# Shaping a nanobody against a GUN4-like domain

The target is a GUN4-like domain-containing protein from Moorena, possibly just one domain of it: MCLVFLESCFLVGWKPKPVLAQKTVKVQPDTEAVNLNLLQPDNLPTDGSVITADTISQTKLTTPSFWWADEQFGGKLLDNWLAYPSKGRVDLVVNRQLWSLLNYLGRYAFINKMGNVARDYDYNTRVFNQRGKPLGAYTCDGNSMCQVEVCIPGQVPLAGKVSTFCQLSQN

The starting binder is a nanobody of 117 residues: QVQLQESGGGLVQAGGSLRLSCAASGSSVSDYFIGWYRQAPGKQRELVAVILDGLTDYADSVKGRFTISRDNAKNTVYLQMDSLRPEDTAVYYCNAVPILNLLPDYWGQGTQVTVSS

In silico complex, binder last:
């Protein structure tokens, strides 16, 4: 009988990093534009490359699902999502008018709470409105460092701190 | 509808400490996400600390020096501010956002913190 779990836990401590700390690049969201065309009925993916709220599974509940989380702490803010399993990323689409009413704390809280739900599925999170404007992101470097970004309308970040994600829809 | 009252501001020398309080009435703080903002003269109001169902986070400028906490029995949220610097001088505001709908948000009147060099 193998009791590997108990003994392996004692012997398989994760190794400490080298004495020189590895440079940690601040984790940045993906910078590709949101592809809202995939949410149109005729464009709904069926091959599992993109999962939305409208994706149907023949054998089990489709994951990820964000309706339960939205009901718990976002009201009717969430319209849909685009999850990309091969990228480990979900793009959430929220109601533009409701988002405009939120203050910074509300926007931060939504992104943080929904981002944490997405991490349970091993996804990083980007947030957009229905017009494809970037609103924020929850991006993790594995499980150890996560960063919430809230895009501030009309502000240009300083050089050296420029977030290209918040500038995506500025073409 | 919640009403918020800040207290604990004042004048302190650099390197000193202050503890701000945000006392809530009319509703329980546990029904809200709570944040502390600050606004220095001529600057935009900025969020410096948040508490979300026991999760806390901080602006980079205050991380390691400020601690947000909640006492549900007293219906109060605190901001412990240590190692204060002159650039922490601002009016500090408590803000509450309902968990369920994120709207409307509620503000206190603010409390002045002045850090002298």
């Amino acid at each position: 009988m193998c009791l590997v779990f108990l003994e392996s836990c004692f012997l398989v401590g994760w190794k400490p990093k080298p004495v020189l700390a590895q440079k940690t690049v601040k984790v940045q969201p993906d910078t590709e534009a949101v592809n809202l065309n995939l949410l149109q009925p005729d464009n709904l993916p069926t091959d599992g490359s993109v999962i939305t709220a409208d994706t149907i599974s023949q054998t089990k509940l489709t994951t990820p699902s964000f309706w339960w989380a939205d009901e718990q702490f976002g009201g009717k803010l969430l319209d849909n999502w685009l999850a990309y399993p091969s990228k480990g990323r979900v793009d959430l689409v929220v109601n533009r008018q409701l988002w405009s009413l939120l203050n910074y704390l509300g926007r931060y809280a939504f992104i943080n709470k929904m981002g944490n739900v997405a991490r349970d599925y091993d996804y990083n999170t980007r947030v957009f409105n229905q017009r494809g404007k970037p609103l924020g992101a929850y991006t993790c470097d594995g499980n150890s460092m996560c960063q919430v970004e809230v895009c501030i309308p009309g502000q240009v970040p300083l050089a050296g701190k420029v977030s290209t994600f918040c500038q995506l829809s500025q073409n | 509808q919640v009403q918020l009252q800040e207290s604990g501001g004042g004048l302190v020398q650099a390197g000193g400490s202050l503890r701000l309080s945000c006392a809530a009435s009319g509703s329980s703080v546990s029904d809200y996400f709570i944040g502390w903002y600050r606004q220095a003269p001529g600057k935009q109001r900025e969020l410096v600390a948040v508490i979300l169902d026991g999760l806390t986070d901080y602006a980079d400028s205050v991380k390691g020096r400020f601690t947000i906490s909640r006492d549900n029995a007293k219906n109060t949220v605190y901001l412990q501010m240590d190692s204060l610097r002159p650039e922490d001088t601002a009016v500090y505001y408590c803000n509450a956002v309902p968990i369920l709908n994120l709207l409307p948000d509620y503000w206190g009147q603010g409390t002045q913190v002045t850090v002298s060099s």

The site is largely helical, with the target's Tyr104, Leu105, Tyr108, Ala109 and Phe110 forming a mostly hydrophobic surface flanked by polar Asn103, Asn112 and Lys113. The nanobody meets it with its three binding loops, CDR1 to CDR3, and part of its framework. Residues are numbered sequentially along each chain, without an antibody numbering scheme.

Every structure and outcome here comes from computation, and none from a laboratory measurement. Each variant is built on the running best, initially the starting nanobody, and compared with it.

## 1. Positions 95, 102 and 105

Q: What happens with glutamine in place of Asn95, aspartate in place of Leu102 and tyrosine in place of Asp105 in the binder's CDR3?

A: Computed binding drops sharply, and no reliable pose emerges. Originally, the binder's Asn95 and Asp105 both hydrogen-bond to target Asn103, while its Leu102 rests against the target's Leu102 and Phe110. Disturbed hydrogen bonds or a charge in an oily patch could each explain the loss.

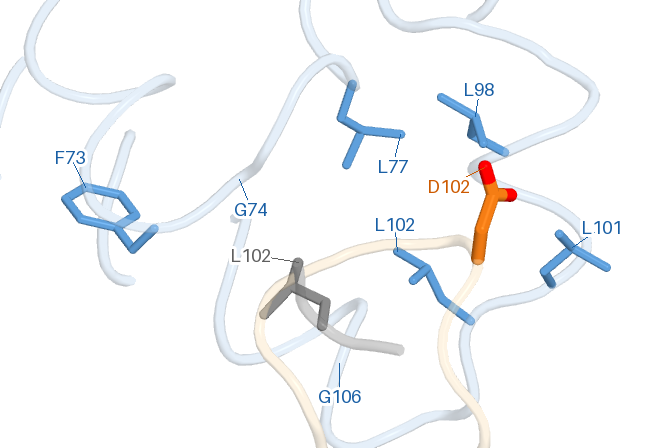
Aspartate (orange) in place of binder Leu102 (gray), with target residues including Phe73, Leu77 and Leu102 in blue. Throughout, dashed lines are the polar contacts of just the one model drawn; the discussion ignores those that don't recur across predictions.

## 2. Positions 52, 53 and 99

Q: How does the binder fare with asparagine in place of Leu52, glycine in place of Asp53 and proline in place of Ile99?

A: It ranks far lower, and its placement is uncertain. In the running best, CDR2's Leu52 lies against target Tyr108, Ala109 and Asn112, and its Asp53 forms a salt bridge with target Lys113. CDR3's Ile99 only grazes the target. Packing, charge and backbone flexibility change together, so no single swap takes the blame.

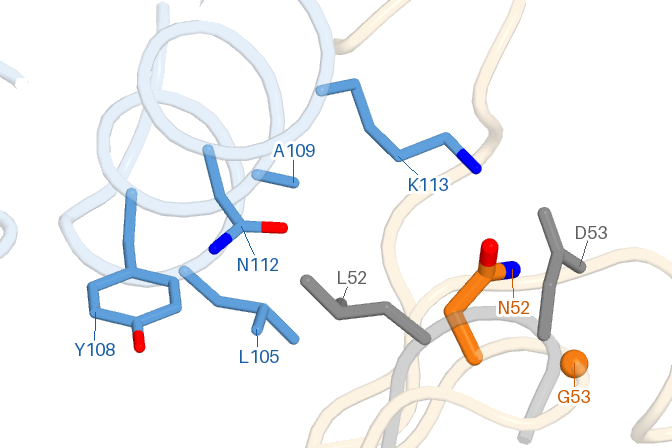
Asparagine and glycine in place of binder Leu52 and Asp53, with target Tyr108, Asn112 and Lys113.

## 3. Position 97

Q: What does glutamine in place of the binder's Val97 do?

A: It is predicted to weaken binding greatly, leaving no dependable pose. This CDR3 valine sits against target Leu105 and Gly106. Glycine lets a neighbour come close to the helix, so a longer, polar side chain may find neither room nor a hydrogen-bond partner.

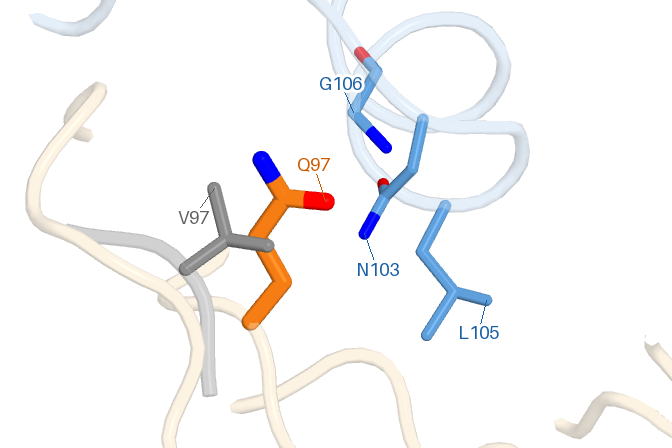
Glutamine in place of binder Val97, with target Asn103, Leu105 and Gly106.

## 4. Positions 97 and 100

Q: What if the binder has both glutamine in place of Val97 and threonine in place of Leu100?

A: The pair is predicted to bind far worse, again without a trustworthy pose. Binder Leu100 only brushes target Glu71 and Gln72. Glutamine alone already produces a large loss, so this variant says little about threonine.

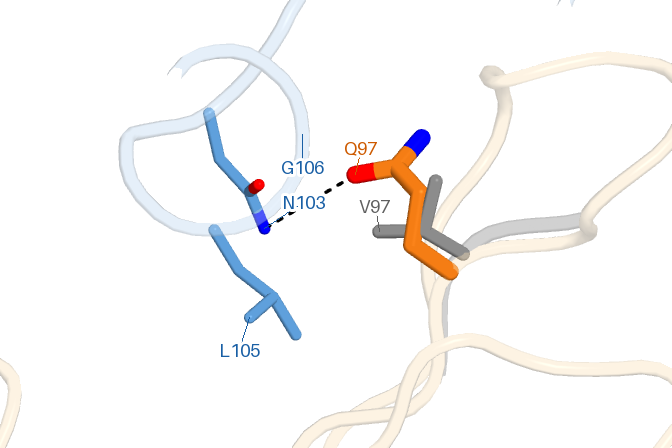
Glutamine in place of binder Val97 in the two-swap variant, beside target Asn103, Leu105 and Gly106.

## 5. Positions 97 and 105

Q: What about arginine in place of Val97 and glutamate in place of Asp105 in CDR3?

A: Computed binding falls steeply, and the new contacts are uncertain. Arginine brings bulk and charge to where valine meets target Leu105 and Gly106, a plausible mismatch. Glutamate keeps the aspartate's charge, but its extra length may misalign the hydrogen bond to target Asn103.

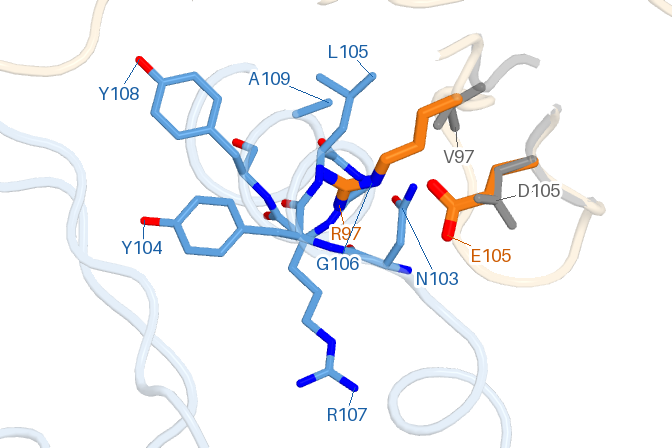
Arginine and glutamate in place of binder Val97 and Asp105, with target Asn103 through Ala109.

## 6. Position 102

Q: How does the binder respond to arginine in place of its Leu102?

A: The swap is predicted to be severely damaging, with no convincing pose. The leucine nestles against the target's Leu102 and Phe110. Those nonpolar groups probably cannot repay the cost of stripping water from a charged arginine.

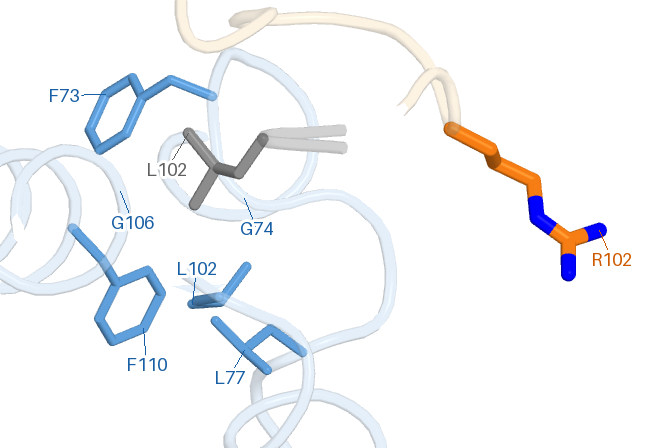
Arginine in place of binder Leu102, with target Phe73, Leu102 and Phe110.

## 7. Positions 33 and 34

Q: What follows from isoleucine in place of Phe33 and valine in place of Ile34 in CDR1?

A: The variant ranks much lower and cannot be placed reliably. Binder Phe33 covers target Ala109, whereas binder Ile34 hardly reaches target Leu105. A flat ring may cover the small alanine better than a branched chain does, though the valine could also alter the nanobody's own packing.

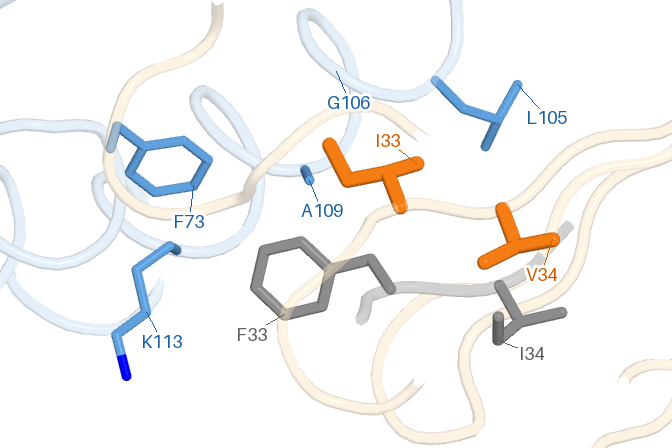
Isoleucine and valine in place of binder Phe33 and Ile34, with target Leu105 and Ala109.

## 8. Position 100

Q: What does threonine in place of the binder's Leu100 do alone?

A: It is predicted to bind better and becomes the running best. Leucine skims target Glu71 and Gln72, and threonine skims only Gln72. A small polar residue may suit this polar edge, but the contacts do not explain the gain.

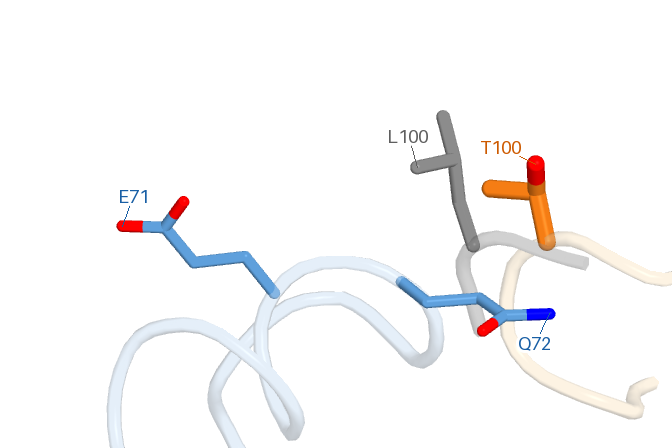
Threonine in place of binder Leu100, with target Glu71 and Gln72.

## 9. Positions 99 and 101

Q: With Thr100 carried forward, what do leucine in place of Ile99 and glycine in place of Asn101 do in CDR3?

A: Computed binding goes far down, and no clear pose remains. Binder Ile99 makes only glancing contact, but binder Asn101 hydrogen-bonds to the backbone of target Gln72 and Gly74. Glycine removes that side chain and may loosen the loop, although its effect is not isolated.

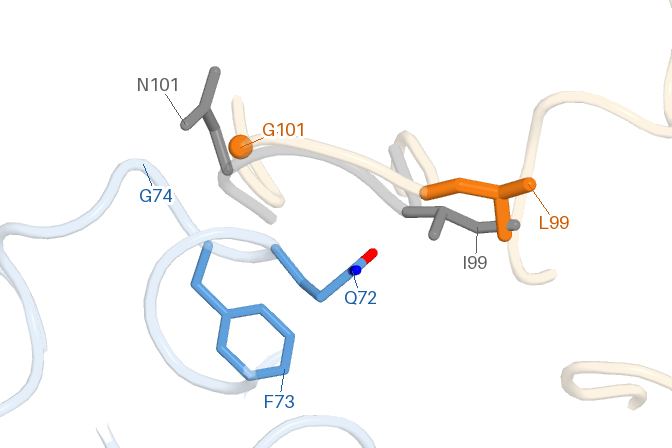
Leucine and glycine in place of binder Ile99 and Asn101, with target Gln72, Phe73 and Gly74.

## 10. Positions 33, 35 and 95

Q: How does the binder do with lysine in place of Phe33, tyrosine in place of Gly35 and isoleucine in place of Asn95?

A: It is predicted to bind much worse, with its position unresolved. Beforehand, its Phe33 leans on target Leu105 and Ala109, its Gly35 just reaches that leucine, and its Asn95 bonds to target Asn103. Lysine removes the ring, tyrosine may crowd the interface, and isoleucine's side chain cannot hydrogen-bond. Any of these could contribute.

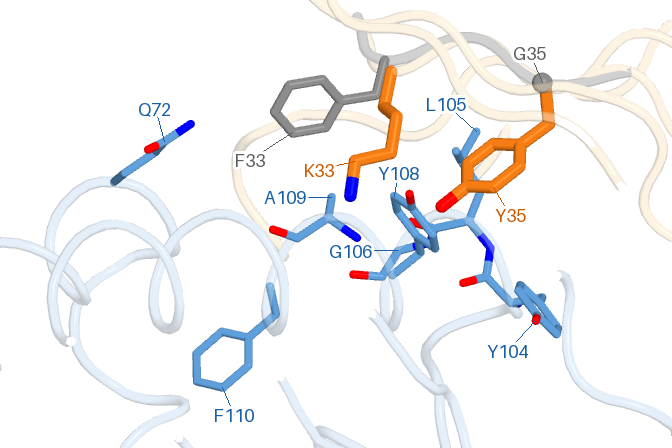
Lysine and tyrosine in place of binder Phe33 and Gly35, with target Leu105, Tyr108 and Ala109.

## 11. Positions 53, 100 and 103

Q: What comes of glycine in place of Asp53, serine in place of Thr100 and serine in place of Leu103 in the binder?

A: The combination ranks far lower and yields no credible pose. In the running best, Asp53 has no consistent partner and Thr100 makes little contact, while Leu103 presses on target Phe73, Leu101 and Leu102. Losing that hydrophobic packing is a likely but unproven cause.

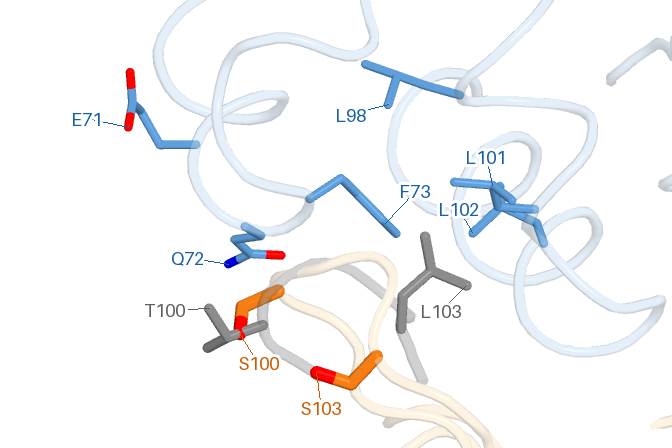
Serines in place of binder Thr100 and Leu103, with target Gln72, Phe73, Leu101 and Leu102.

## 12. Position 102

Q: What is the effect of isoleucine in place of the binder's Leu102?

A: It is predicted to weaken binding greatly. Isoleucine keeps leucine's contacts with target Phe73, Leu102 and Gly106 but loses Phe110. Elsewhere, binder Gln44 loses its hydrogen bond to target Gln155. The two side chains are equal in size, which suggests that shape matters here as well as hydrophobicity.

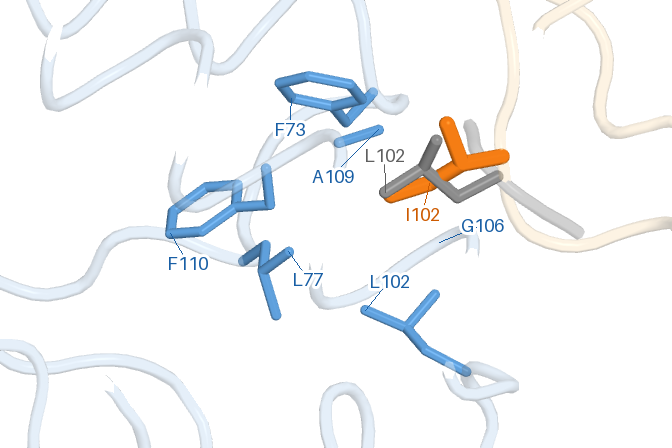
Isoleucine in place of binder Leu102, with target Phe73, Leu102, Gly106 and Phe110.

## 13. Positions 33 and 55

Q: What if the binder has tyrosine in place of Phe33 and arginine in place of Leu55?

A: Computed binding goes up, and both swaps join the running best. Tyrosine stays on target Ala109, though it leaves Leu105. In CDR2, leucine merely grazes target Asn112, whereas arginine lies along target Tyr108 and hydrogen-bonds to it and to the backbone of target Cys146. Binder Val50 also picks up target Leu158. Arginine's reach and polar tip may help, but the two swaps are not tested apart.

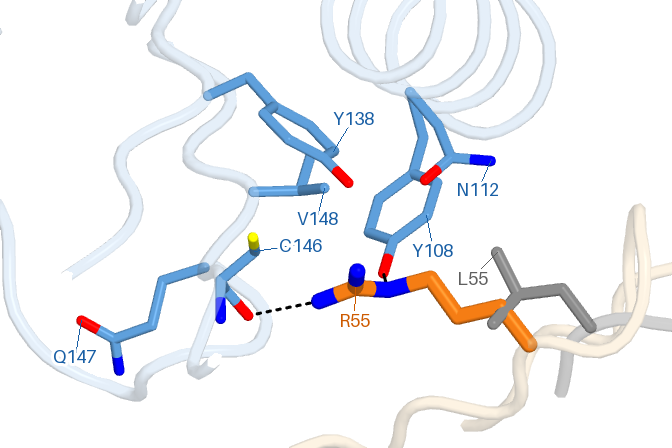
Arginine in place of binder Leu55, with target Tyr108, Asn112 and Cys146.

## 14. Position 57

Q: How does isoleucine in place of Asp57 in CDR2 compare?

A: It is predicted to be tolerated, ranking about the same, so the running best keeps aspartate. Isoleucine still touches target Tyr108 but gives up the hydrogen bond to it and the contact with target Leu158. Binder Val50 and Arg55 lose some packing while binder Tyr33 and Leu52 gain contacts, perhaps evening things out.

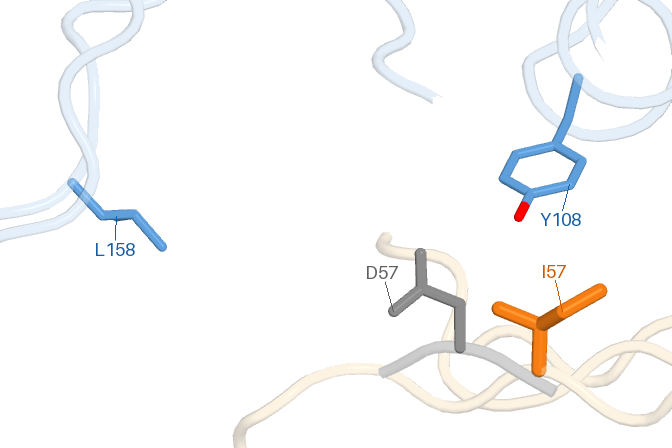
Isoleucine in place of binder Asp57, with target Tyr108 and Leu158.

## 15. Positions 33, 55 and 57

Q: What about isoleucine in place of Tyr33, leucine in place of Arg55 and methionine in place of Asp57 in the binder?

A: Together they are predicted to be highly damaging, and the pose becomes unreliable. The swaps remove the ring over target Ala109 and the polar groups that bond to target Tyr108 and Cys146. Since binder position 57 can accept a nonpolar residue, suspicion leans toward the other two.

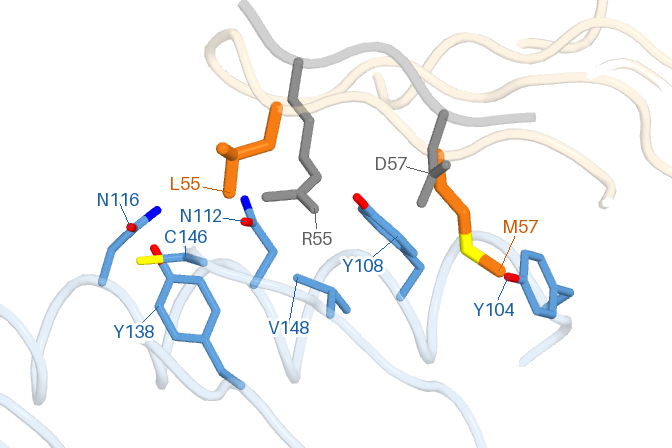
Leucine and methionine in place of binder Arg55 and Asp57, with target Tyr108, Cys146 and Val148.

## 16. Positions 55, 99 and 100

Q: How does the binder fare with phenylalanine in place of Arg55, aspartate in place of Ile99 and glutamate in place of Thr100?

A: It ranks far lower, and its pose shifts. Phenylalanine contacts target Tyr108 and Asn112 without arginine's hydrogen bonds. Aspartate forms a salt bridge with target Lys113, and its backbone bond moves there from target Trp68. The backbone at binder position 100 switches from target Gln72 to Trp68, and contacts with target Leu158 are lost. The salt bridge apparently cannot offset the other changes.

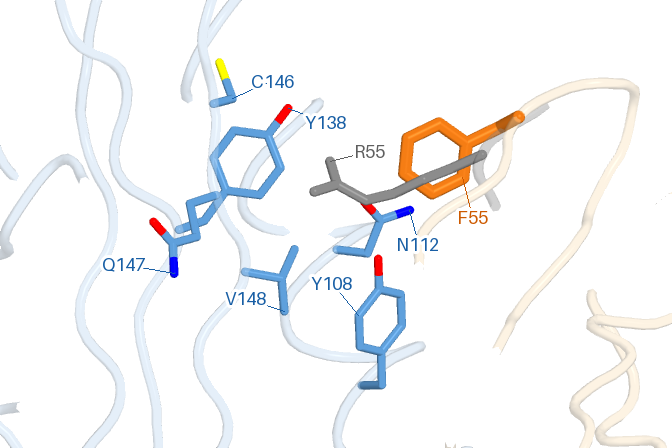
Phenylalanine in place of binder Arg55, with target Tyr108, Asn112 and Cys146.

## 17. Positions 52, 99 and 103

Q: What happens with asparagine in place of Leu52, aspartate in place of Ile99 and phenylalanine in place of Leu103 in the binder?

A: This variant is predicted to bind better and becomes the running best. Aspartate keeps the backbone bond to target Trp68 and adds a backbone bond and a salt bridge to target Lys113. Asparagine leaves target Tyr108 and only brushes Asn112, while binder Tyr33 gains contacts with both and with target Leu105. Phenylalanine holds target Phe73 but loses Leu101 and Leu102, and the binder's packing against target Leu158 also goes. The charge pair and the tyrosine's new contacts may outweigh these losses, though no swap can be credited alone.

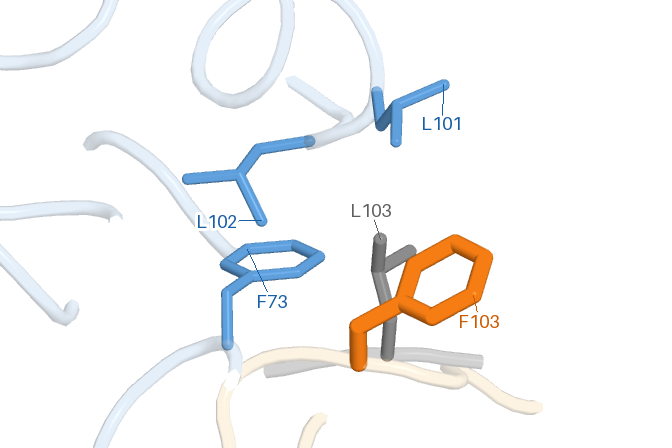
Phenylalanine in place of binder Leu103, with target Phe73, Leu101 and Leu102.

## What this target wants from a binder

The overall best is variant 17, which carries Tyr33, Asn52, Arg55, Asp99, Thr100 and Phe103. It ranks far higher than the start, and its interface is predicted with confidence.

Its sequence is: QVQLQESGGGLVQAGGSLRLSCAASGSSVSDYYIGWYRQAPGKQRELVAVINDGRTDYADSVKGRFTISRDNAKNTVYLQMDSLRPEDTAVYYCNAVPDTNLFPDYWGQGTQVTVSS

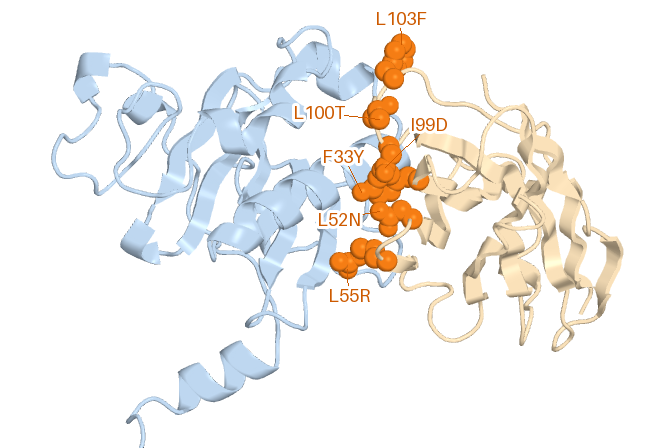
The whole final complex, with the target in pale blue, the binder in pale orange and side chains that differ from the start as orange spheres.

The predictions favor a closely fitted hydrophobic centre. That means compact valine at binder position 97 against target Leu105 and Gly106, and leucine at binder position 102 reaching target Phe110. An aromatic ring at binder position 33 over target Ala109 and a large nonpolar residue at 103 against target Phe73 also seem preferred, though that evidence comes from combined swaps.

Around this centre, the favored designs supply polar partners. The binder's Tyr37, Asn95 and Asp105 hydrogen-bond to target Asn103, its Arg55 reaches target Tyr108 and Cys146, and its Asp99 pairs with target Lys113. Threonine is favored over leucine at binder position 100, while position 57 accepts aspartate or isoleucine.

The predictions argue most directly against long polar side chains at binder position 97, and against charge or even altered branching at 102. More tentatively, they discourage removing the ring at 33, shrinking 101 or 103, and disturbing the partners of target Asn103.